# Reading a nanobody interface with a TRAM domain-containing protein

Our target is a TRAM domain-containing protein from Planctomycetia.

The target sequence, possibly a single domain: MTAEKFETVLDEIRLRQGTRNPVVQLDTAGRTIRGRVGDFVVDRSSRRPHSPFGIVSIEQPGLVPGPLLLVQVADILEDGVREVPARRAALAGSGV

The starting nanobody, numbered sequentially rather than by an antibody scheme: QVKLEESGGGLVQAGGSLRLSCAASERPSDVFAMAWFRQAPGAEREFVAVIVQGVDFTYYADSVKGRFTISRDNAKVTVYLQMNNLKREDTAVYFCAVLLLNGYVTIPSGYQYWGQGTQVTVSS

Predicted structure:
């Protein structure tokens, strides 16, 4: 998945749920990752169309302090971002 | 095979500064991130700081945030740790590590290559 596509999908989820840090499910070639989105960072120093490098940080639910997971956005499958409904995310985290 | 070599450790007074360096003897393919970990006697190896290759992202353990700065040399596989306002609790062996793939950057088991460590001792 490109960094631009990921940002668009993430921003749509953010708008629907009213939070900057939604819980998502990310499908990659090797595994499925579920957690709260922390930071999303893109290499904007490259102006060339073939430089889509970006990372997203994922905080695992129920781990405090949790380990920090970094995921390269390029490793996420094209339709691999799944919204976790805010109700289910709240039950996995700290409540309503 | 990649070998990581740390340098810059030593004995320093509390409130002092040290700069650690870590260099790879051979360039590993596709480095994702480089990190510093530390281990005090009788303790588990703990996360200190990480820097990602290719984007402007760093992350620090709360215990060192604002005092330590991780940086890299863009021309080579080298990472630095500037340690300021050192405290007795910072006394440990400091290890450099390389992460090749996505993973948990704050956990030692996520890392594929490790240096042998450099001793930092902070006296009161």
């Amino acid at each position: 998945m490109t960094a631009e596509k990921f940002e668009t999908v993430l921003d749509e989820i953010r708008l629907r749920q009213g939070t900057r840090n939604p819980v998502v499910q990310l499908d990659t070639a090797g595994r499925t990752i579920r957690g709260r989105v922390g930071d999303f960072v893109v290499d904007r120093s490259s102006r060339r169309p073939h430089s889509p490098f970006g990372i997203v940080s994922i905080e695992q639910p129920g781990l405090v302090p949790g380990p920090l997971l970094l995921v390269q956005v390029a490793d996420i499958l094209e339709d691999g971002v799944r919204e976790v409904p805010a109700r289910r995310a709240a039950l996995a985290g700290s409540g309503v | 095979q990649v070998k990581l070599e740390e340098s810059g450790g030593g004995l320093v007074q509390a409130g002092g500064s040290l700069r650690l360096s870590c260099a790879a003897s051979e360039r590993p393919s596709d480095v994702f991130a480089m990190a510093w970990f530390r281990q005090a006697p009788g303790a588990e190896r703990e996360f200190v700081a990480v820097i990602v290759q290719g984007v402007d992202f760093t992350y620090y353990a709360d215990s060192v945030k604002g005092r330590f700065t991780i940086s890299r040399d863009n021309a080579k596989v080298t990472v630095y740790l500037q340690m300021n306002n050192l405290k007795r609790e910072d006394t440990a062996v400091y290890f450099c590590a390389v992460l090749l793939l996505n993973g948990y950057v704050t956990i030692p088991s996520g890392y594929q290559y490790w240096g042998q460590g450099t001793q930092v001792t902070v006296s009161s």

All structures here come from models, and all effects on binding are predicted from them rather than measured.

## The CDR3 edge and the CDR2 loop

We begin with Ile107Met in the binder's CDR3, where isoleucine rests against target Pro67. For the binder carrying this mutation, predicted association is on par with the starting design, our parent sequence. Methionine finds no lasting partner, so that contact seems dispensable. We keep the parent sequence unless a variant improves on it.

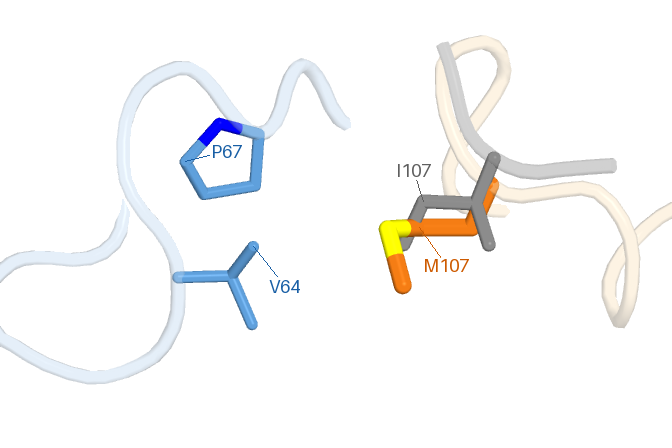
Ile107Met near target Val64 and Pro67, with the old side chain gray, the new one orange and target residues blue. These views use one predicted model apiece and draw its polar contacts as dashes; the text follows the consensus of the predictions, so the two can differ.

Next comes Asp56Leu in CDR2, where aspartate only grazes target Val41. Predicted binding holds. Leucine makes no more contact than aspartate does, which suggests that a hydrophobic side chain has little to bury itself against here.

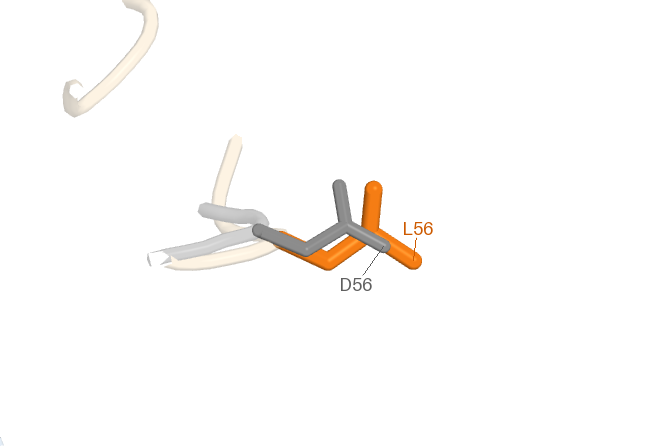
Asp56Leu, with no target residue near enough to draw.

One position back, Val55Lys replaces a valine nestled against target Asp43, Phe53 and Ile55. With lysine in place, modelled binding is far weaker than for the parent sequence. The variant has no reliable bound structure. You might expect lysine to pair with target Asp43, but fitting a long, charged chain beside two hydrophobic residues probably costs too much.

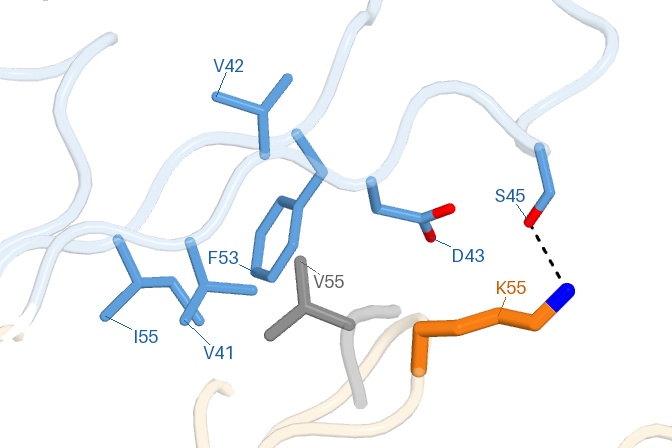
Val55Lys among target Val41, Asp43, Phe53 and Ile55.

## The CDR3 strand and neighboring loops

Now take Val52Tyr + Asn102His + Gly103Trp. Binder Val52 touches target Ile55, and binder Gly103 pairs its backbone with target Leu70. Binder Asn102 lies against target Val71 and Gln72, hydrogen-bonding to the Gln72 backbone and to Asp75. The computed verdict is reduced binding. No dependable arrangement emerges. Three larger side chains could crowd the interface, but we cannot divide the blame from this variant.

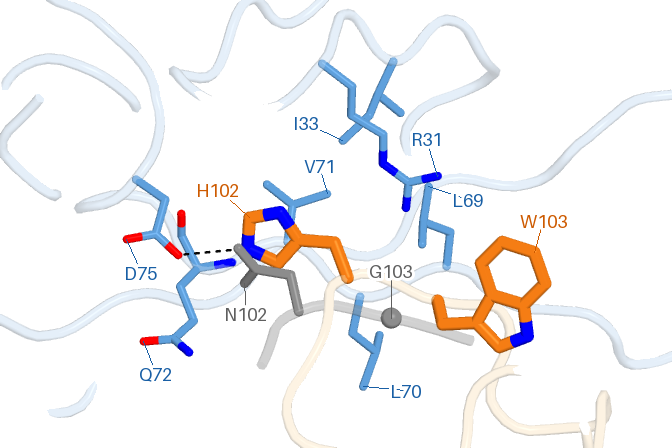
Asn102His + Gly103Trp beside target Leu70, Val71, Gln72 and Asp75.

Tyr104Ser removes a CDR3 ring that lies against target Gln60, Pro67 and Leu69. When it is applied, binding is expected to stay about the same. Serine merely brushes target Pro67, Leu68 and Leu69, and binder Phe57 loses touch with target Leu68. The contacts don't explain why these losses cost so little.

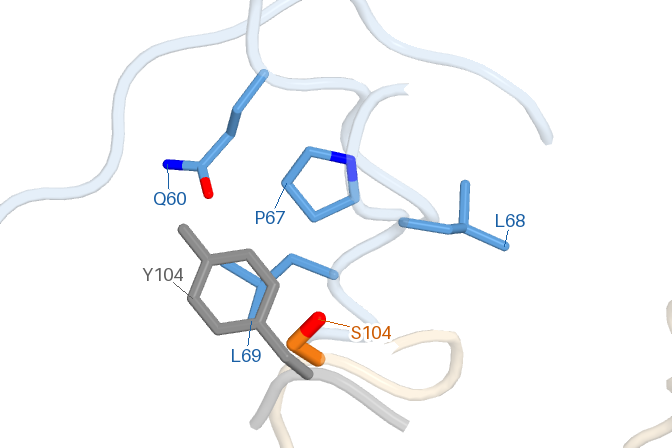
Tyr104Ser with target Gln60, Pro67, Leu68 and Leu69.

Asp56Asn takes the charge off the CDR2 residue that skims target Val41. With this mutation, the binder is predicted to grip about as well as before. Asparagine stays just as peripheral. Acid, amide and leucine all fare alike, so the charge here seems to matter little.

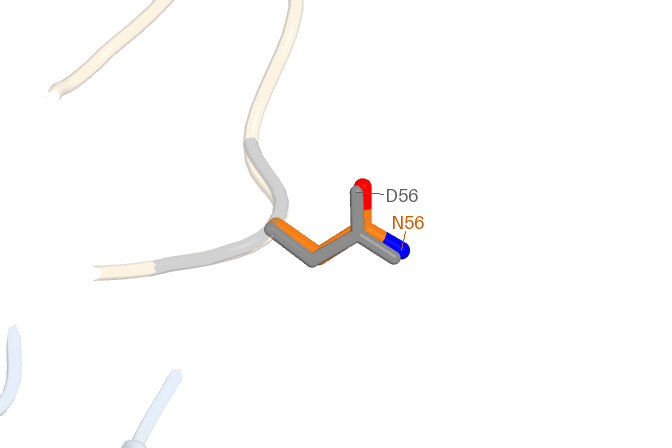
Asp56Asn, with no target residue within drawing distance.

Phe32Thr + Tyr59Val + Asn102Thr involves all three binding loops. Binder Phe32 contacts target Phe53, Ile55, Leu70 and Gln72; binder Tyr59 meets target Leu68; and binder Asn102 engages target Val71, Gln72 and Asp75. For this variant, computed association is level with the parent sequence.

The new Thr32 keeps target Ile55 and Leu70 and hydrogen-bonds to Gln72, while Thr102 keeps target Val71 and the Asp75 bond. Val59 hardly reaches target Leu68, and binder Val55 and Phe57 lose some hydrophobic contact. The added hydrogen bond may offset these losses, though we cannot separate the effects.

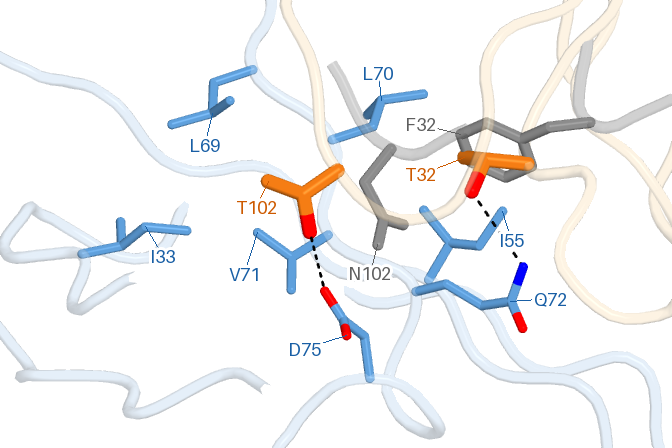
Phe32Thr + Asn102Thr with target Ile55, Leu70, Val71, Gln72 and Asp75.

Consider Gly54Glu + Phe57Asp + Tyr104Leu. The glycine lightly touches target Asp43 and Phe53, the phenylalanine covers target Ile55, Leu68 and Leu70, and the tyrosine meets target Gln60, Pro67 and Leu69. Predicted binding worsens sharply, leaving no trustworthy complex to inspect. Plausibly, glutamate repels target Asp43 while aspartate puts a charge on a hydrophobic patch, but neither is tested alone.

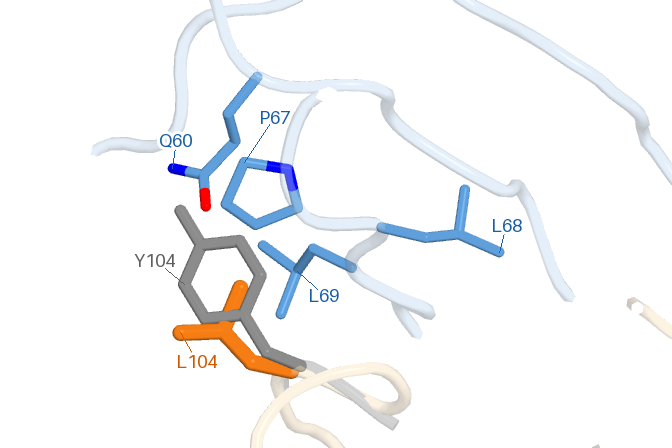
Tyr104Leu beside target Gln60, Pro67, Leu68 and Leu69.

Val52Met lengthens the CDR2 side chain that sits on target Ile55. With methionine in place, predicted binding is weaker than for the parent sequence. The binder's placement becomes uncertain, so we can only infer that this space suits a short side chain better than a long one.

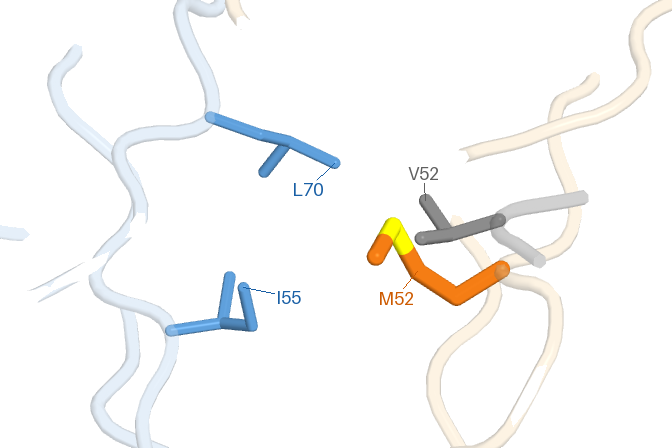
Val52Met next to target Ile55 and Leu70.

Asn102Asp changes the amide that contacts target Val71 and Gln72 and hydrogen-bonds to Asp75. The predicted verdict is improved binding. Aspartate keeps the packing and the bond to the target's Gln72 backbone, but trades the Asp75 bond for two negative charges close together. Binder Tyr104 now meets target Gln60 through a hydrogen bond instead of packing. Since like charges ordinarily repel, these contacts don't readily explain the gain. Asn102Asp joins the parent sequence.

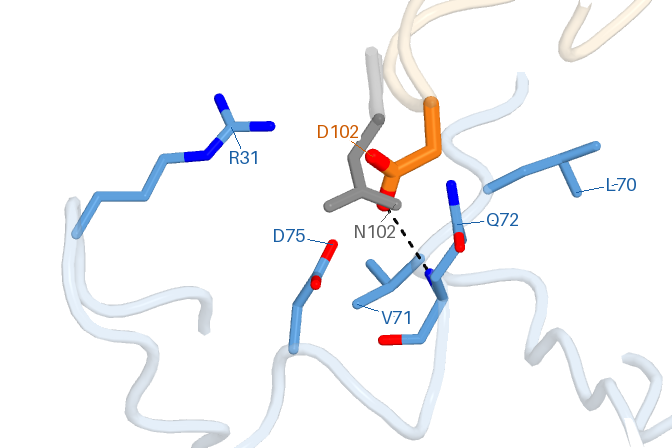
Asn102Asp among target Arg31, Val71, Gln72 and Asp75.

On that background, Tyr104Asn replaces the ring that bonds to target Gln60 and leans on Pro67 and Leu69. When it is applied, binding is expected to weaken. Asparagine only skims target Pro67 through Leu69, while binder Val55 loses target Val42 and binder Ile107 loses target Pro67. Remember that serine was tolerated here. The ring may matter more in this parent sequence, or asparagine may fit less well than serine.

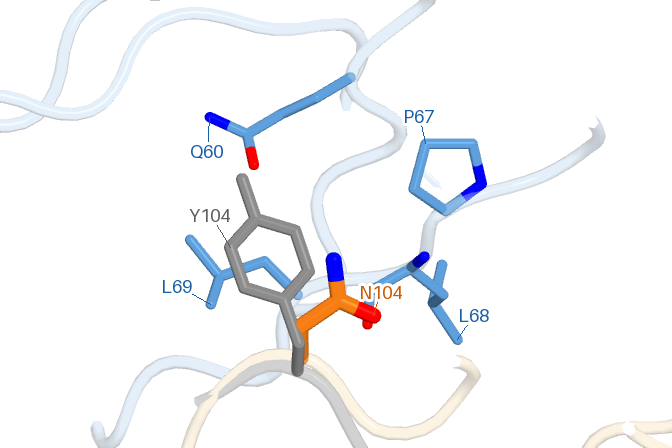
Tyr104Asn with target Gln60, Pro67, Leu68 and Leu69.

## Around target Phe53 and Ile55

Val55Ala trims a valine that now reaches target Val41, Val42, Asp43, Phe53 and Ile55. For the binder carrying it, modelled association is disfavored relative to the parent sequence. Alanine retains only target Phe53, and binder Phe57 slips off target Ile55. Together with the lysine result, this suggests a site that needs filling with nonpolar bulk.

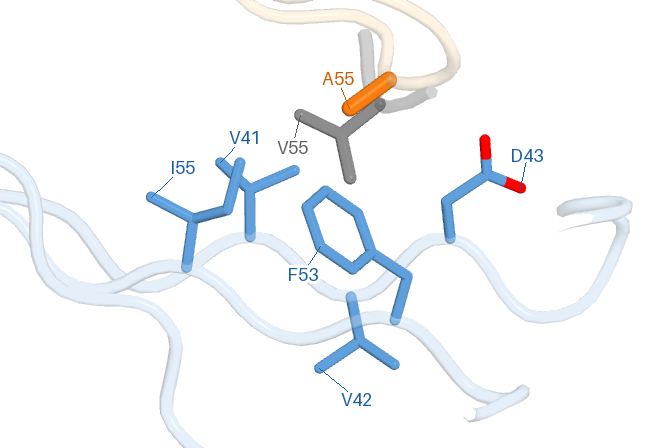
Val55Ala facing target Val41, Val42, Asp43, Phe53 and Ile55.

Over in CDR1, Val31Arg changes a residue with no consistent contact. With arginine, the binder is predicted to grip the target far better. The new side chain lies against target Phe53 and Gln72, and the interface rearranges. Binder Leu101 gains packing against target Leu70 and a backbone hydrogen bond to Gln72, and binder Phe57 reaches target Ser57. Meanwhile, binder Phe32 leaves target Phe53, Ile55 and Leu70.

Arginine is long, and its flat, charged tip suits aromatic neighbors, so the gain may reflect both its reach and the reseating around it. We carry Val31Arg forward.

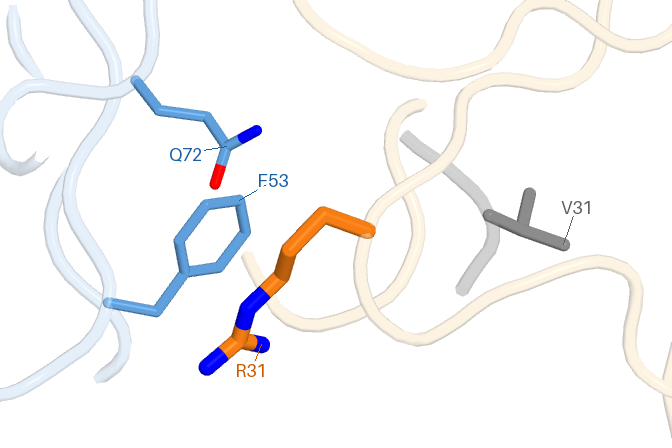
Val31Arg with target Phe53 and Gln72, the old binder overlaid on the new pose.

Next is Val55Ala + Asp56Arg + Leu101Arg. The valine fills its site beside target Phe53 and Ile55, the aspartate grazes target Val41, and the leucine contacts target Phe53, Leu70 and Gln72. Computed binding worsens greatly, and no bound geometry is convincing. Val55Ala was already unfavorable alone. A charge in place of the packed leucine may add to the damage, but neither arginine is isolated.

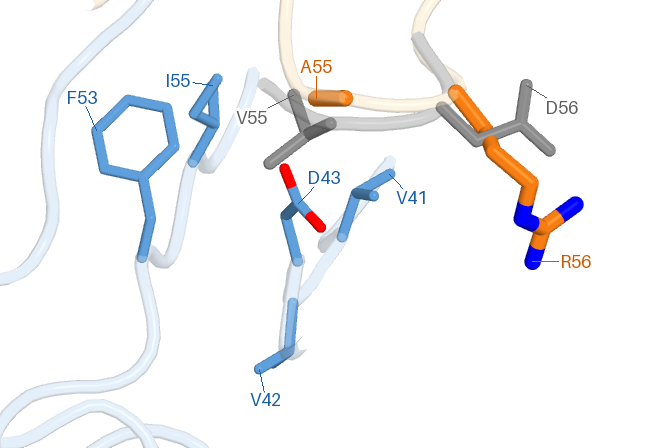
Val55Ala + Asp56Arg near target Val41, Asp43, Phe53 and Ile55.

Val55Ile adds one carbon to the valine touching target Val41, Val42, Asp43, Phe53 and Ile55. With it in place, predicted binding is about the same as for the parent sequence. Isoleucine keeps all those partners, although binder Phe57 loses target Val41. Either branched hydrophobic residue seems to fill the site adequately, and valine stays.

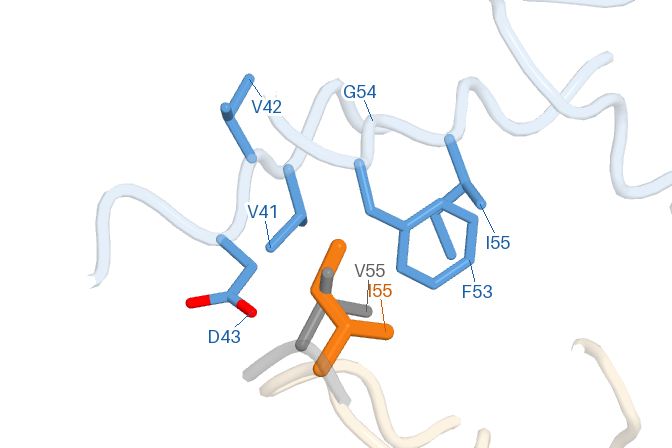
Binder Val55Ile against target Val41, Val42, Asp43, Phe53 and Ile55.

Now we see Val52Tyr alone, replacing a valine that touches target Phe53 and Ile55. The modelled verdict is greatly reduced binding. Tyrosine keeps both partners, adds target Leu70 and hydrogen-bonds to Gln72, while binder Tyr104 gains a bond to target Gln60.

But look at the neighbors. Binder Arg31 loses target Gln72, and binder Leu101 loses both target Leu70 and its backbone bond to Gln72. The ring apparently displaces interactions worth more than its own. As with methionine, extra size seems unwelcome here.

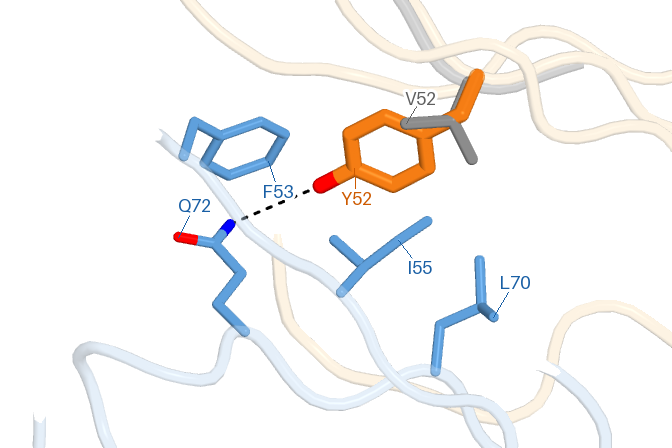
Val52Tyr among target Phe53, Ile55, Leu70 and Gln72.

## The target's Pro67 loop and the adjoining strands

Thr106Asn changes a CDR3 residue that hydrogen-bonds to the backbone of target Leu68. When it is applied, binding is expected to remain essentially unchanged. Asparagine keeps that bond, adds another to the target's Gly66 backbone and rests against Pro67. The additions may only repay the cost of displacing water, and the parent sequence keeps threonine.

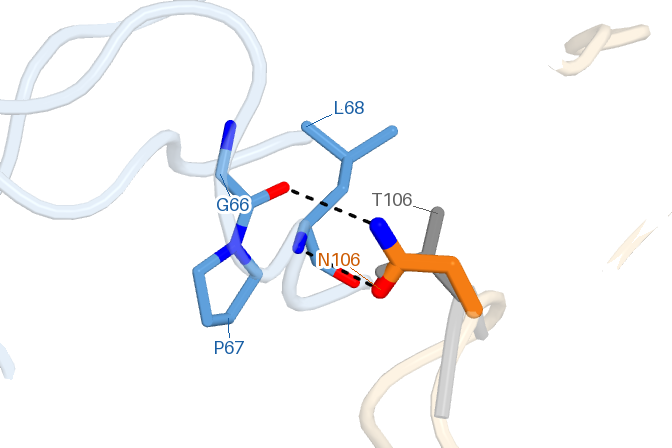
Thr106Asn beside target Gly66, Pro67 and Leu68.

Now consider Gln53Trp + Phe57Tyr + Thr106Asn. The glutamine brushes target Phe53; the phenylalanine spans target Asp39, Val41, Ile55, Ser57 and Leu70; and the threonine bonds to target Leu68. With these mutations, the binder is predicted to grip better.

Tryptophan still makes only glancing contact, tyrosine keeps every partner except target Ser57, and asparagine repeats the contacts we just saw. Binder Tyr104 also gains a hydrogen bond to target Gln60. Thr106Asn was neutral alone, so the gain presumably involves at least one aromatic mutation, though the contacts don't tell us which. All three enter the parent sequence.

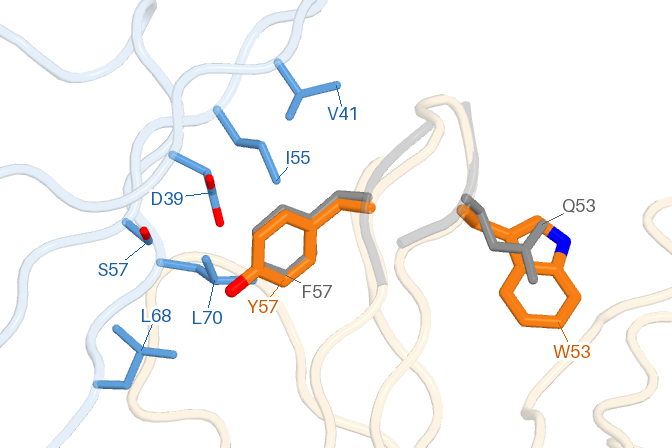
Gln53Trp + Phe57Tyr with target Asp39, Val41, Ile55, Ser57 and Leu70.

Asn106Leu removes the amide that touches target Pro67 and bonds to the Gly66 and Leu68 backbone. For this variant, predicted association matches the parent sequence. Leucine gives up those interactions and leans on target Leu68 instead. The position appears to accept either polar or nonpolar contact, and we keep asparagine.

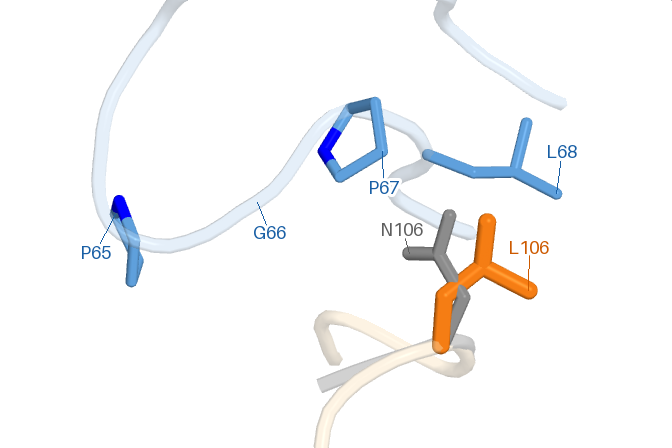
Asn106Leu along target Pro65, Gly66, Pro67 and Leu68.

## The whole interface

The best design carries Val31Arg + Gln53Trp + Phe57Tyr + Asn102Asp + Thr106Asn. It is predicted to bind far better than the start, with a confidently modelled interface.

Its sequence is: QVKLEESGGGLVQAGGSLRLSCAASERPSDRFAMAWFRQAPGAEREFVAVIVWGVDYTYYADSVKGRFTISRDNAKVTVYLQMNNLKREDTAVYFCAVLLLDGYVNIPSGYQYWGQGTQVTVSS

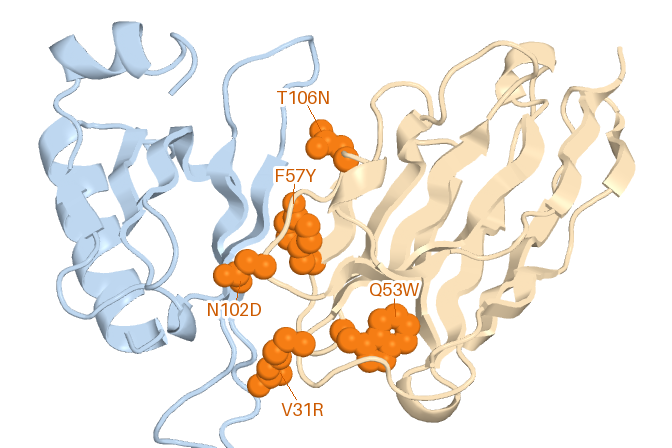
The final complex, with the target pale blue, the binder pale orange and side chains that differ from the start as orange spheres.

So what does this target want? The predictions favor a CDR3 that runs along a target strand, with binder Gly103 and Val105 pairing backbone to backbone with target Leu70 and Leu68. Around target Gln72, they favor binder Arg31, which also reaches target Phe53, alongside a packed binder Leu101. They prefer aspartate to asparagine at binder position 102, despite nearby target Asp75.

In CDR2, they favor covering the hydrophobic surface around target Ile55 with a compact valine at binder position 52, valine or isoleucine at 55, and probably an aromatic ring at 57. Binder Trp53 and Tyr57 have support only as part of a combination. Binder positions 56, 106 and 107 tolerate the single mutations tried, while tyrosine is the safer choice at 104.

The predictions argue against enlarging binder position 52, against alanine or lysine at 55 and, less directly, against charges at 57 and 101. Above all, they favor side chains that fit with their neighbors, since a residue can gain contacts of its own while the interface as a whole loses.